# Replacing side chains in a minibinder for an ANTAR domain protein

The target is an ANTAR domain-containing protein from Rhizobium oryziradicis, or possibly one domain of it: MAMSDNIHLERWALERAHNIMLHEGMSLMNAAQWLDKQQTRKSTQNLRDAIQRSLIDAAMLKKPAAPTDETGNS

The starting design is a three-helix minibinder of 71 residues: SPIEEVIETFIKKLAKFKTKVVEEDIDDEETIEELAIALLASFIKMLIKVSSKGAKEVLKEPLEEVEEELN

Co-folded model of the target and the binder:
Amino acid sequence: MAMSDNIHLERWALERAHNIMLHEGMSLMNAAQWLDKQQTRKSTQNLRDAIQRSLIDAAMLKKPAAPTDETGNS
Amino acid sequence: SPIEEVIETFIKKLAKFKTKVVEEDIDDEETIEELAIALLASFIKMLIKVSSKGAKEVLKEPLEEVEEELN
Repeated sequence: MAMSDNIHLERWALERAHNIMLHEGMSLMNAAQWLDKQQTRKSTQNLRDAIQRSLIDAAMLKKPAAPTDETGNS
Repeated sequence: SPIEEVIETFIKKLAKFKTKVVEEDIDDEETIEELAIALLASFIKMLIKVSSKGAKEVLKEPLEEVEEELN
């Protein structure tokens, strides 16, 4: 039942982190490279919100694997 | 590239902290907020290290503001 939860948790965590960096992380990096102070501040706030939301999602006790319980074996 | 290394390092760090939050049952809103701010500061510091002088200058004020929230 819970034996493969760590694999799903790790995959879920990596996939979400990758998406955050592709969107909010890249936005901050690009804004700074273009020397755009206003966009850099906005992208910093957006990245903060994304990181915090991701940690809140982790804290909510509901694990992503529960709704797709197809029997667990094979 | 140095930028790709920063991105990959932070992806791993964020994923590790998310796993830790679940495994340790961390649910305190203030603790979660402090973790998010600390991770953000860590990313900006890493980005500054690999950035041009102009980009470093643009990033200083956001970093200062983020670090003040930790205080």

The site on the target is mostly helical. It offers nonpolar side chains, including Ile20, Met21, Met29, Leu47, Ile51 and Leu55, along with the positively charged Arg16, Arg41 and Arg48. All three binder helices touch it.

Every structure and outcome here comes from computational prediction, and none has been tested in the laboratory. Each round makes one replacement in the reference, meaning the best design so far, and compares the two.

## Round 1: A15V

Binder Ala15, in the first helix, rests against the target's Ala13 and Leu14. With valine there, predicted binding is about the same. Val15 touches the same residues, so its extra carbons seem to fit without adding anything useful. The starting design remains the reference.

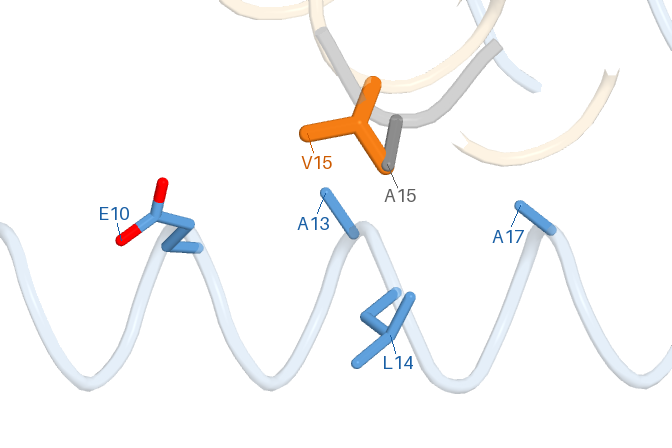
A15V beside target Glu10, Ala13, Leu14 and Ala17, with the old side chain gray, the new one orange and target residues blue. Dashes in these pictures mark polar contacts in a single prediction; the discussion ignores those that don't recur across predictions.

## Round 2: L35Y

Leu35, in the binder's second helix, only grazes target Leu55. The tyrosine variant ranks level with the reference and is not kept. Its ring makes equally little contact, suggesting that this position lies at the margin of the interface.

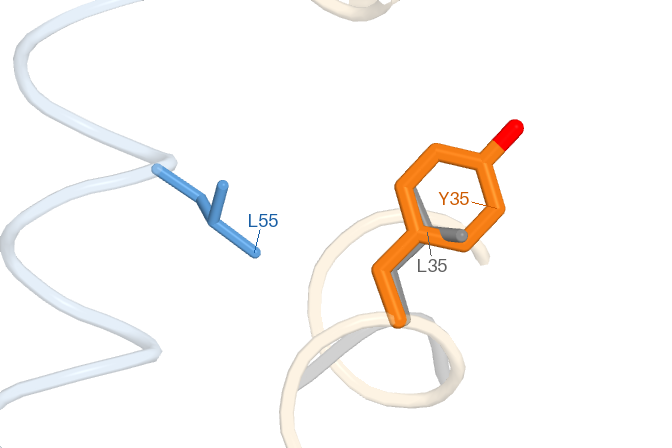
L35Y near target Leu55.

## Round 3: A36R

The next binder residue, Ala36, sits against the target's Ile51 and Gln52. Arginine here is predicted to bind worse, and alanine stays. Arg36 keeps those neighbors but also presses against target Arg48, which loses its contact with binder Ile37. Repulsion between the positive charges is a likely cause, perhaps with some crowding.

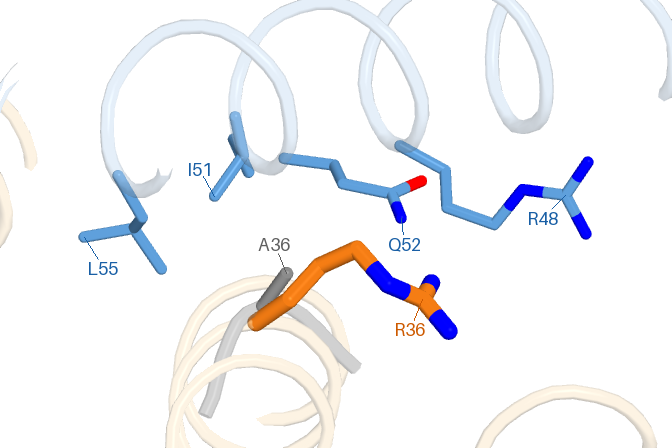
A36R among target Arg48, Ile51, Gln52 and Leu55.

## Round 4: D25E

Binder Asp25 lies in the loop after the first helix and has no lasting contact with the target. Lengthening it to glutamate leaves the ranking essentially unchanged. Glu25 has the same charge and finds no steady partner either, so the reference stands.

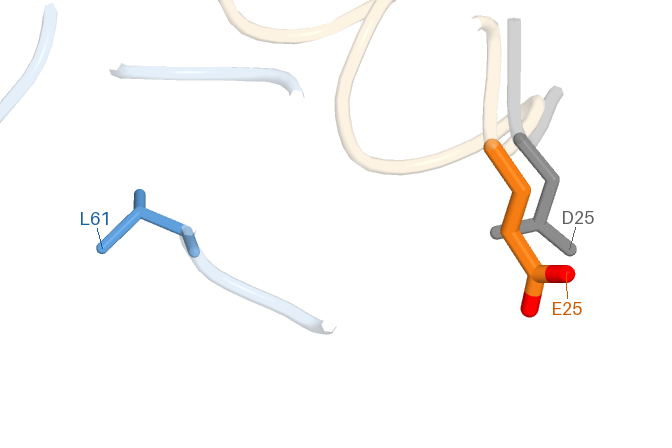
D25E near target Leu61.

## Round 5: F17G

Phe17, in the binder's first helix, brushes target Leu55. Replacing it with glycine is expected neither to help nor to hurt, and is not adopted. Gly17 is also only marginally in touch with Leu55. The ring apparently adds little to the interface, although that says little about its value to the binder's own fold.

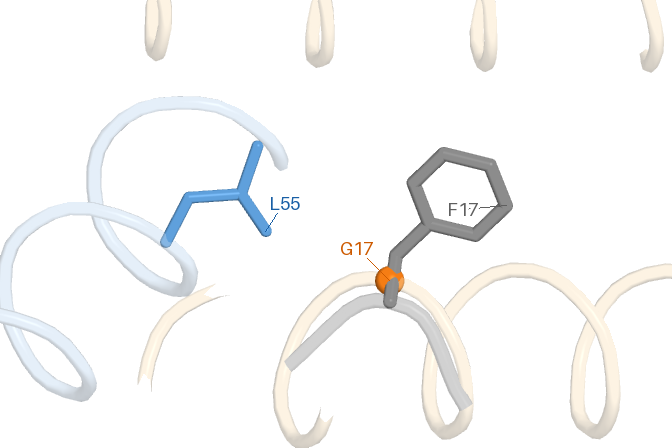
F17G near target Leu55.

## Round 6: E61A

In the third helix, binder Glu61 forms a salt bridge, a pairing of opposite charges, with target Arg41. The alanine variant ranks about the same and is set aside. Ala61 has no steady target contact, but binder Glu65 still pairs with Arg41. Salt bridges exposed to water often contribute little, which may be the case here.

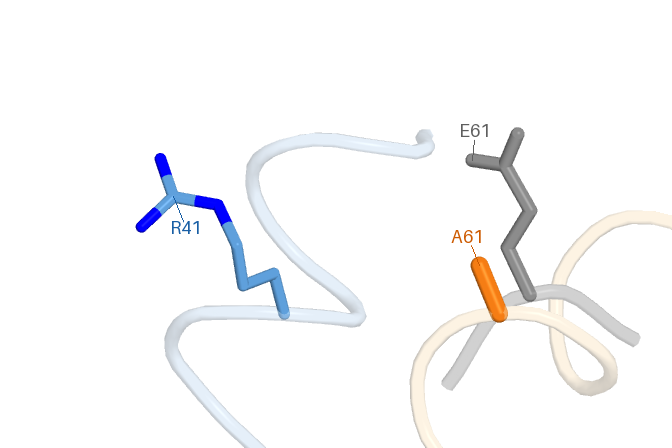
E61A near target Arg41.

## Round 7: I37Y

Binder Ile37, in the second helix, lies against target Arg48. Tyrosine makes no appreciable difference to predicted binding, so isoleucine stays. The ring also rests on Arg48, whose salt bridges to binder Glu33 and Glu69 disappear. Gains elsewhere, including a bridge from binder Asp27 to target Lys63, may offset that loss.

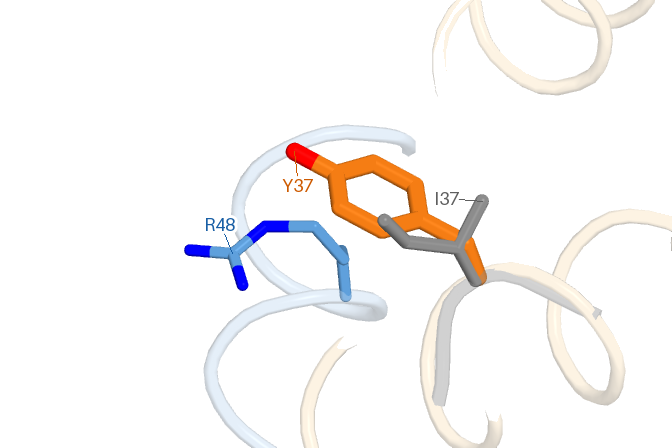
I37Y beside target Arg48.

## Round 8: I7G

Ile7, early in the binder's first helix, contacts target Met21. With glycine in its place, the design is predicted to bind more tightly, and I7G becomes part of the reference.

Gly7 itself hardly reaches Met21, and the gains appear elsewhere. Binder Phe10 now meets target Ile20, while binder Lys18 trades its packing on target Ser54 for a hydrogen bond to that residue's backbone and a contact with target Ala58. Removing bulk may let the helix settle differently. Since glycine usually destabilizes helices, this is probably a local effect and a poor general rule.

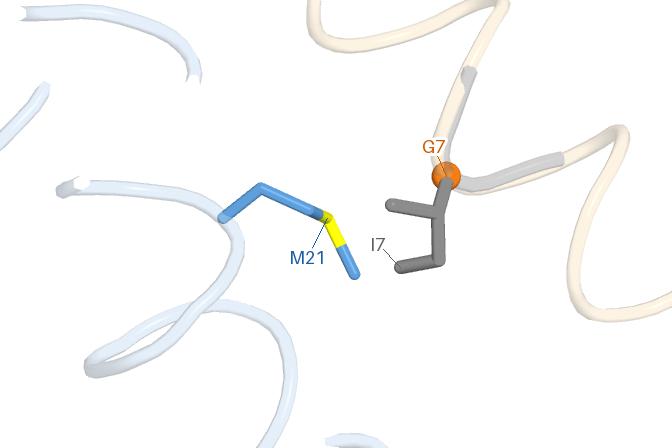
I7G beside target Met21.

## Round 9: I3F

Near the binder's N-terminus, Ile3 touches target Met29. The phenylalanine variant ranks alongside the reference and is not carried forward. Phe3 keeps Met29 and also reaches target Gln33, but a contact with a polar side chain at the edge of the site probably buries little that matters.

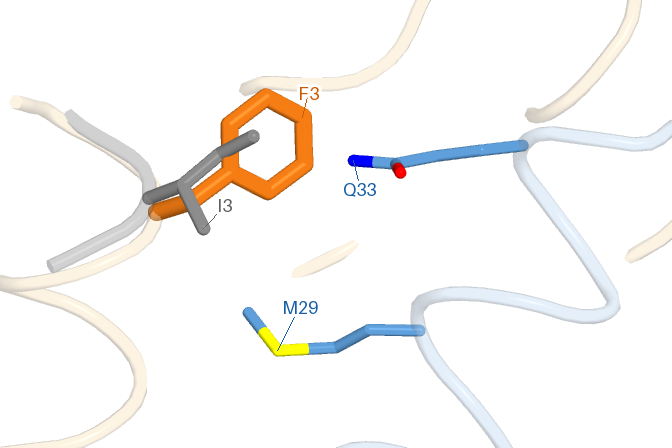
I3F beside target Met29 and Gln33.

## Round 10: I37L

This round returns to binder Ile37 and its contact with target Arg48. Leucine leaves predicted binding much as it was, and the reference is unchanged. Leu37 lies against Arg48 too. Isoleucine, leucine and tyrosine all serve, which suggests that the flexible arginine does not demand a particular shape here.

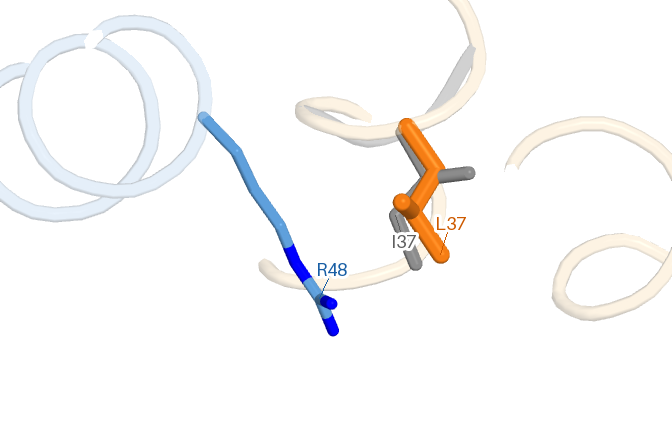
I37L beside target Arg48.

## Round 11: L40Y

Binder Leu40, in the second helix, nestles among the target's Thr44, Leu47 and Arg48. Tyrosine brings no clear change in rank and is not kept. It touches the same residues, while binder Glu33 and Ile37 lose their contacts with Arg48. There seems to be room for a ring, but no net benefit.

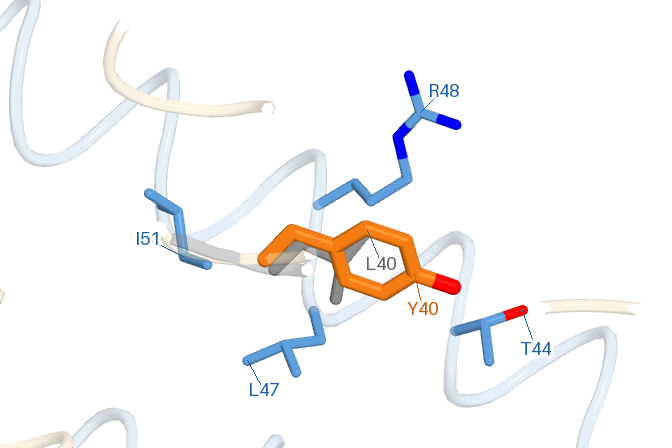
L40Y among target Thr44, Leu47, Arg48 and Ile51.

## Round 12: L39Y

The neighboring binder residue, Leu39, presses on target Ile51. Tyrosine here is predicted to bind far more weakly, so leucine stays.

Tyr39 still touches Ile51. In the binder's first helix, Leu14 loses target Ile20 and Lys18 loses its hydrogen bond to the backbone of target Ser54, but these small shifts do not explain so large a drop. One possibility is that the space around Ile51 is too tight and nonpolar for a ring carrying a hydroxyl.

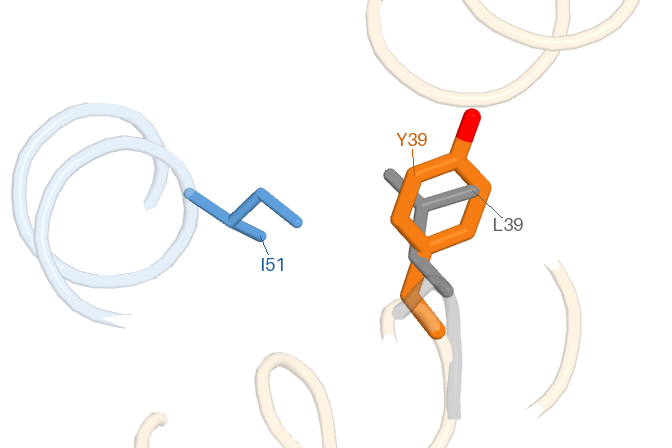
L39Y beside target Ile51.

## Round 13: V58Y

Val58, in the binder's third helix, fits against the target's Leu35, Lys37 and Thr40. The tyrosine variant ranks lower and is dropped. Tyr58 keeps Leu35 and Lys37 but exchanges Thr40 for target Asp36, in a loop. The ring may be too large for the niche that valine fills, and so be pushed toward more polar surroundings.

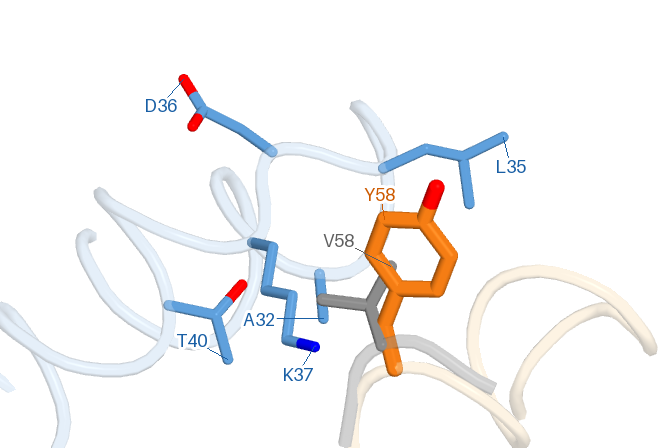
V58Y among target Ala32, Leu35, Asp36, Lys37 and Thr40.

## Round 14: L14W

Binder Leu14, midway along the first helix, covers the target's Ala17 and Ile20. Tryptophan is expected to hurt binding, and the reference stands.

Trp14 loses Ile20 but reaches target Trp12, Ala13, Ser54 and Leu55, and forms a hydrogen bond to Ser54. Meanwhile binder Ile11 loses target Met21, and binder Ala15 loses target Ala13 and Leu14. The large ring probably props the helix away from the surface. A side chain can gain contacts at its neighbors' expense.

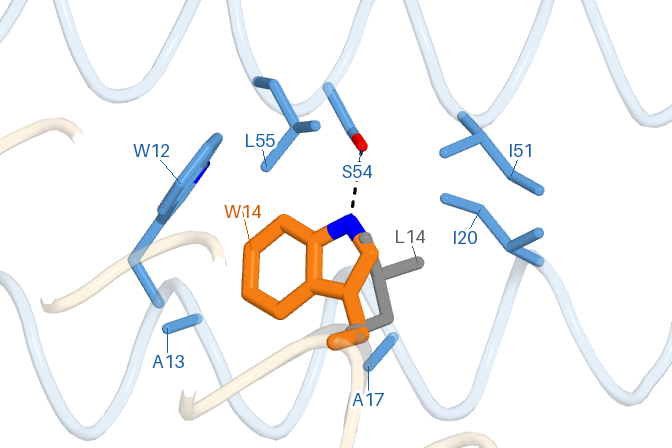
L14W among target Trp12, Ala13, Ala17, Ile20, Ile51, Ser54 and Leu55.

## Round 15: K18L

One turn along, binder Lys18 lies against the target's Trp12, Ala13 and Ala58 and forms hydrogen bonds to target Ser54. The leucine variant is predicted to bind better, so K18L joins I7G in the reference.

Leu18 gives up the hydrogen bonds and Ala58, and sits among target Trp12, Ala13, Arg16, Ser54 and Leu55. This pocket is largely nonpolar, and its arginine is an unfavorable neighbor for lysine. Leucine likely fills it without the cost of stripping water from a charged group, a cost the hydrogen bonds may not have repaid.

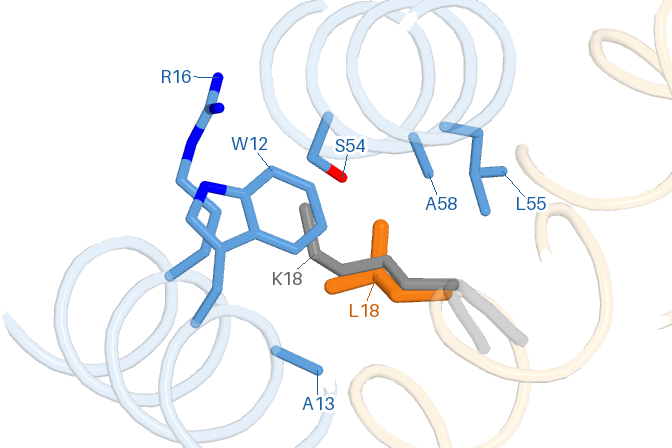
K18L among target Trp12, Ala13, Arg16, Ser54, Leu55 and Ala58.

## Round 16: A36V

Binder Ala36, against target Ile51 and Gln52, now becomes valine. The two designs rank about equally, and alanine is retained. Val36 touches the same residues. A modest nonpolar addition is evidently tolerated, which fits the idea that arginine's charge or length caused the earlier penalty.

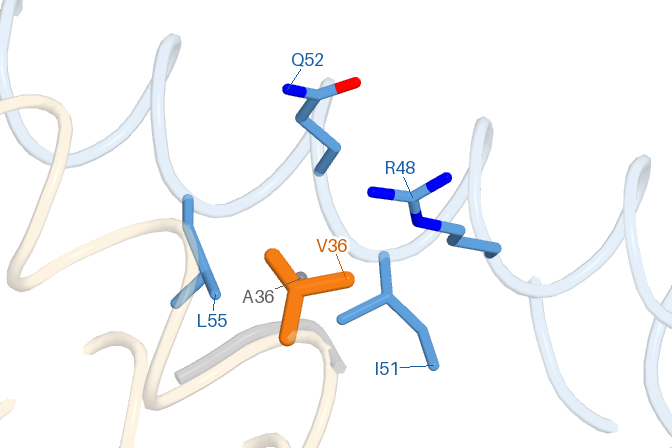
A36V among target Arg48, Ile51, Gln52 and Leu55.

## Round 17: L14I

Binder Leu14, over target Ala17 and Ile20, is exchanged for its isomer isoleucine. Predicted binding holds steady, and the replacement is not adopted. Ile14 keeps both contacts, while binder Phe10 shifts from target Ile20 and Ile51 toward target Leu47. The patch seems able to adjust to different branching.

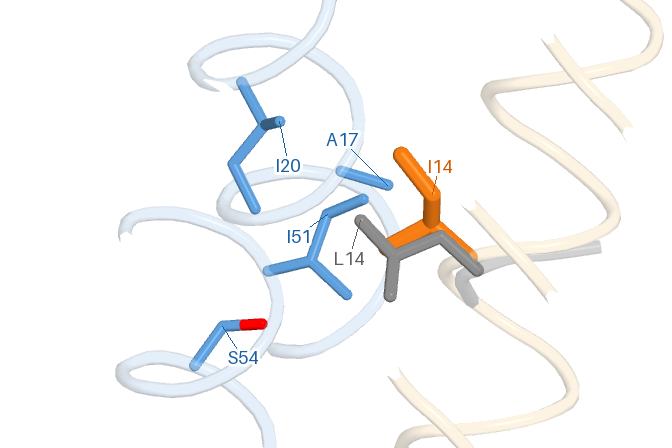
L14I among target Ala17, Ile20, Ile51 and Ser54.

## Round 18: E65D

Glu65, in the binder's third helix, forms a salt bridge with target Arg41. Shortening it to aspartate has no evident effect on rank, so glutamate stays. Asp65 loses the bridge, presumably for lack of reach. As with E61A, pairing with Arg41 appears to count for little.

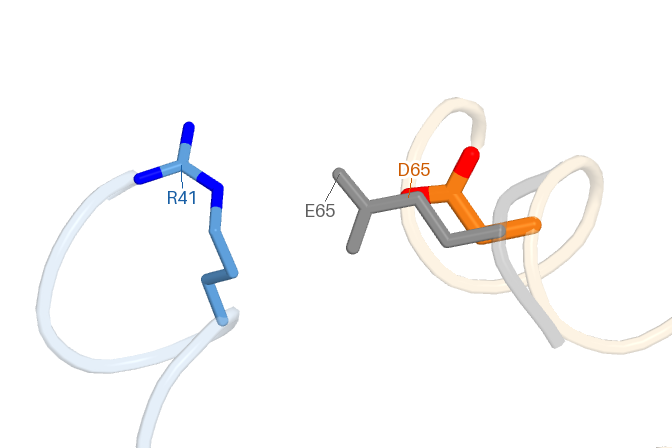
E65D near target Arg41.

## Round 19: L14V

Binder Leu14, still resting on target Ala17 and Ile20, is trimmed to valine. The variant is predicted to bind about as well as the reference and is not kept. Val14 holds Ala17 but loses Ile20. That loss is tolerated here, so tryptophan's penalty more likely came from its bulk than from losing Ile20.

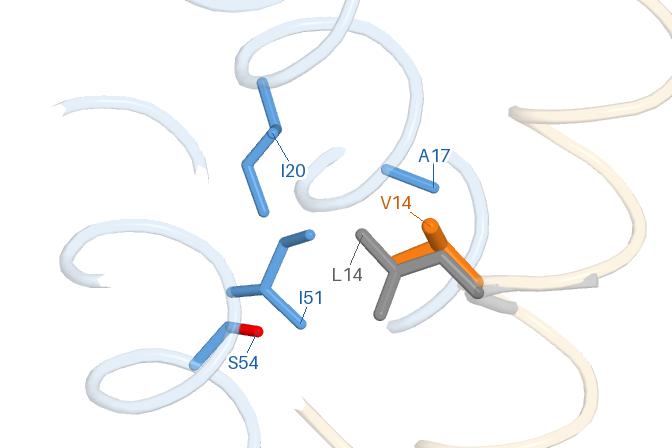
L14V among target Ala17, Ile20, Ile51 and Ser54.

## The final design

The best design carries I7G+K18L. It ranks far higher than the starting design, and its interface is predicted with confidence.

Its sequence is: SPIEEVGETFIKKLAKFLTKVVEEDIDDEETIEELAIALLASFIKMLIKVSSKGAKEVLKEPLEEVEEELN

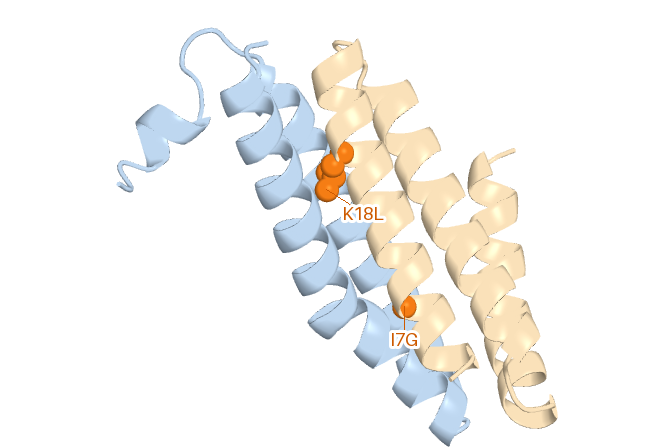
The final complex, with the target pale blue, the binder pale orange and the side chains that differ from the start as orange spheres.

## What this target wants from a binder

The predictions favor a broad, closely fitted nonpolar face. In the binder's first helix, Phe10, Ile11 and Leu14 cover the target's patch around Ala17, Ile20 and Met21, and Leu18 fills the pocket by target Trp12 and Leu55. In the second, binder Ala36 and Leu39 meet target Ile51, while binder Leu40 and Phe43 flank target Leu47. The third sets binder Val58 against target Leu35 and Thr40. Binder Phe10, Ile11 and Phe43 are never varied, so their importance is inferred from contacts alone.

On the binder, the predictions favor leucine over lysine at 18 and glycine over isoleucine at 7. Position 14 suits a medium aliphatic side chain, 36 a small uncharged one, 39 leucine and 58 valine. Positions 3, 15, 17, 35, 37 and 40 tolerate the replacements tried. Acidic binder residues pair with target Arg41, Arg48, Lys62 and Lys63, but the bridges to Arg41 look individually dispensable.

The predictions argue against a positive charge at binder position 36, next to target Arg48, and against large rings where the fit appears close: tryptophan at 14, tyrosine at 58 and, above all, tyrosine at 39.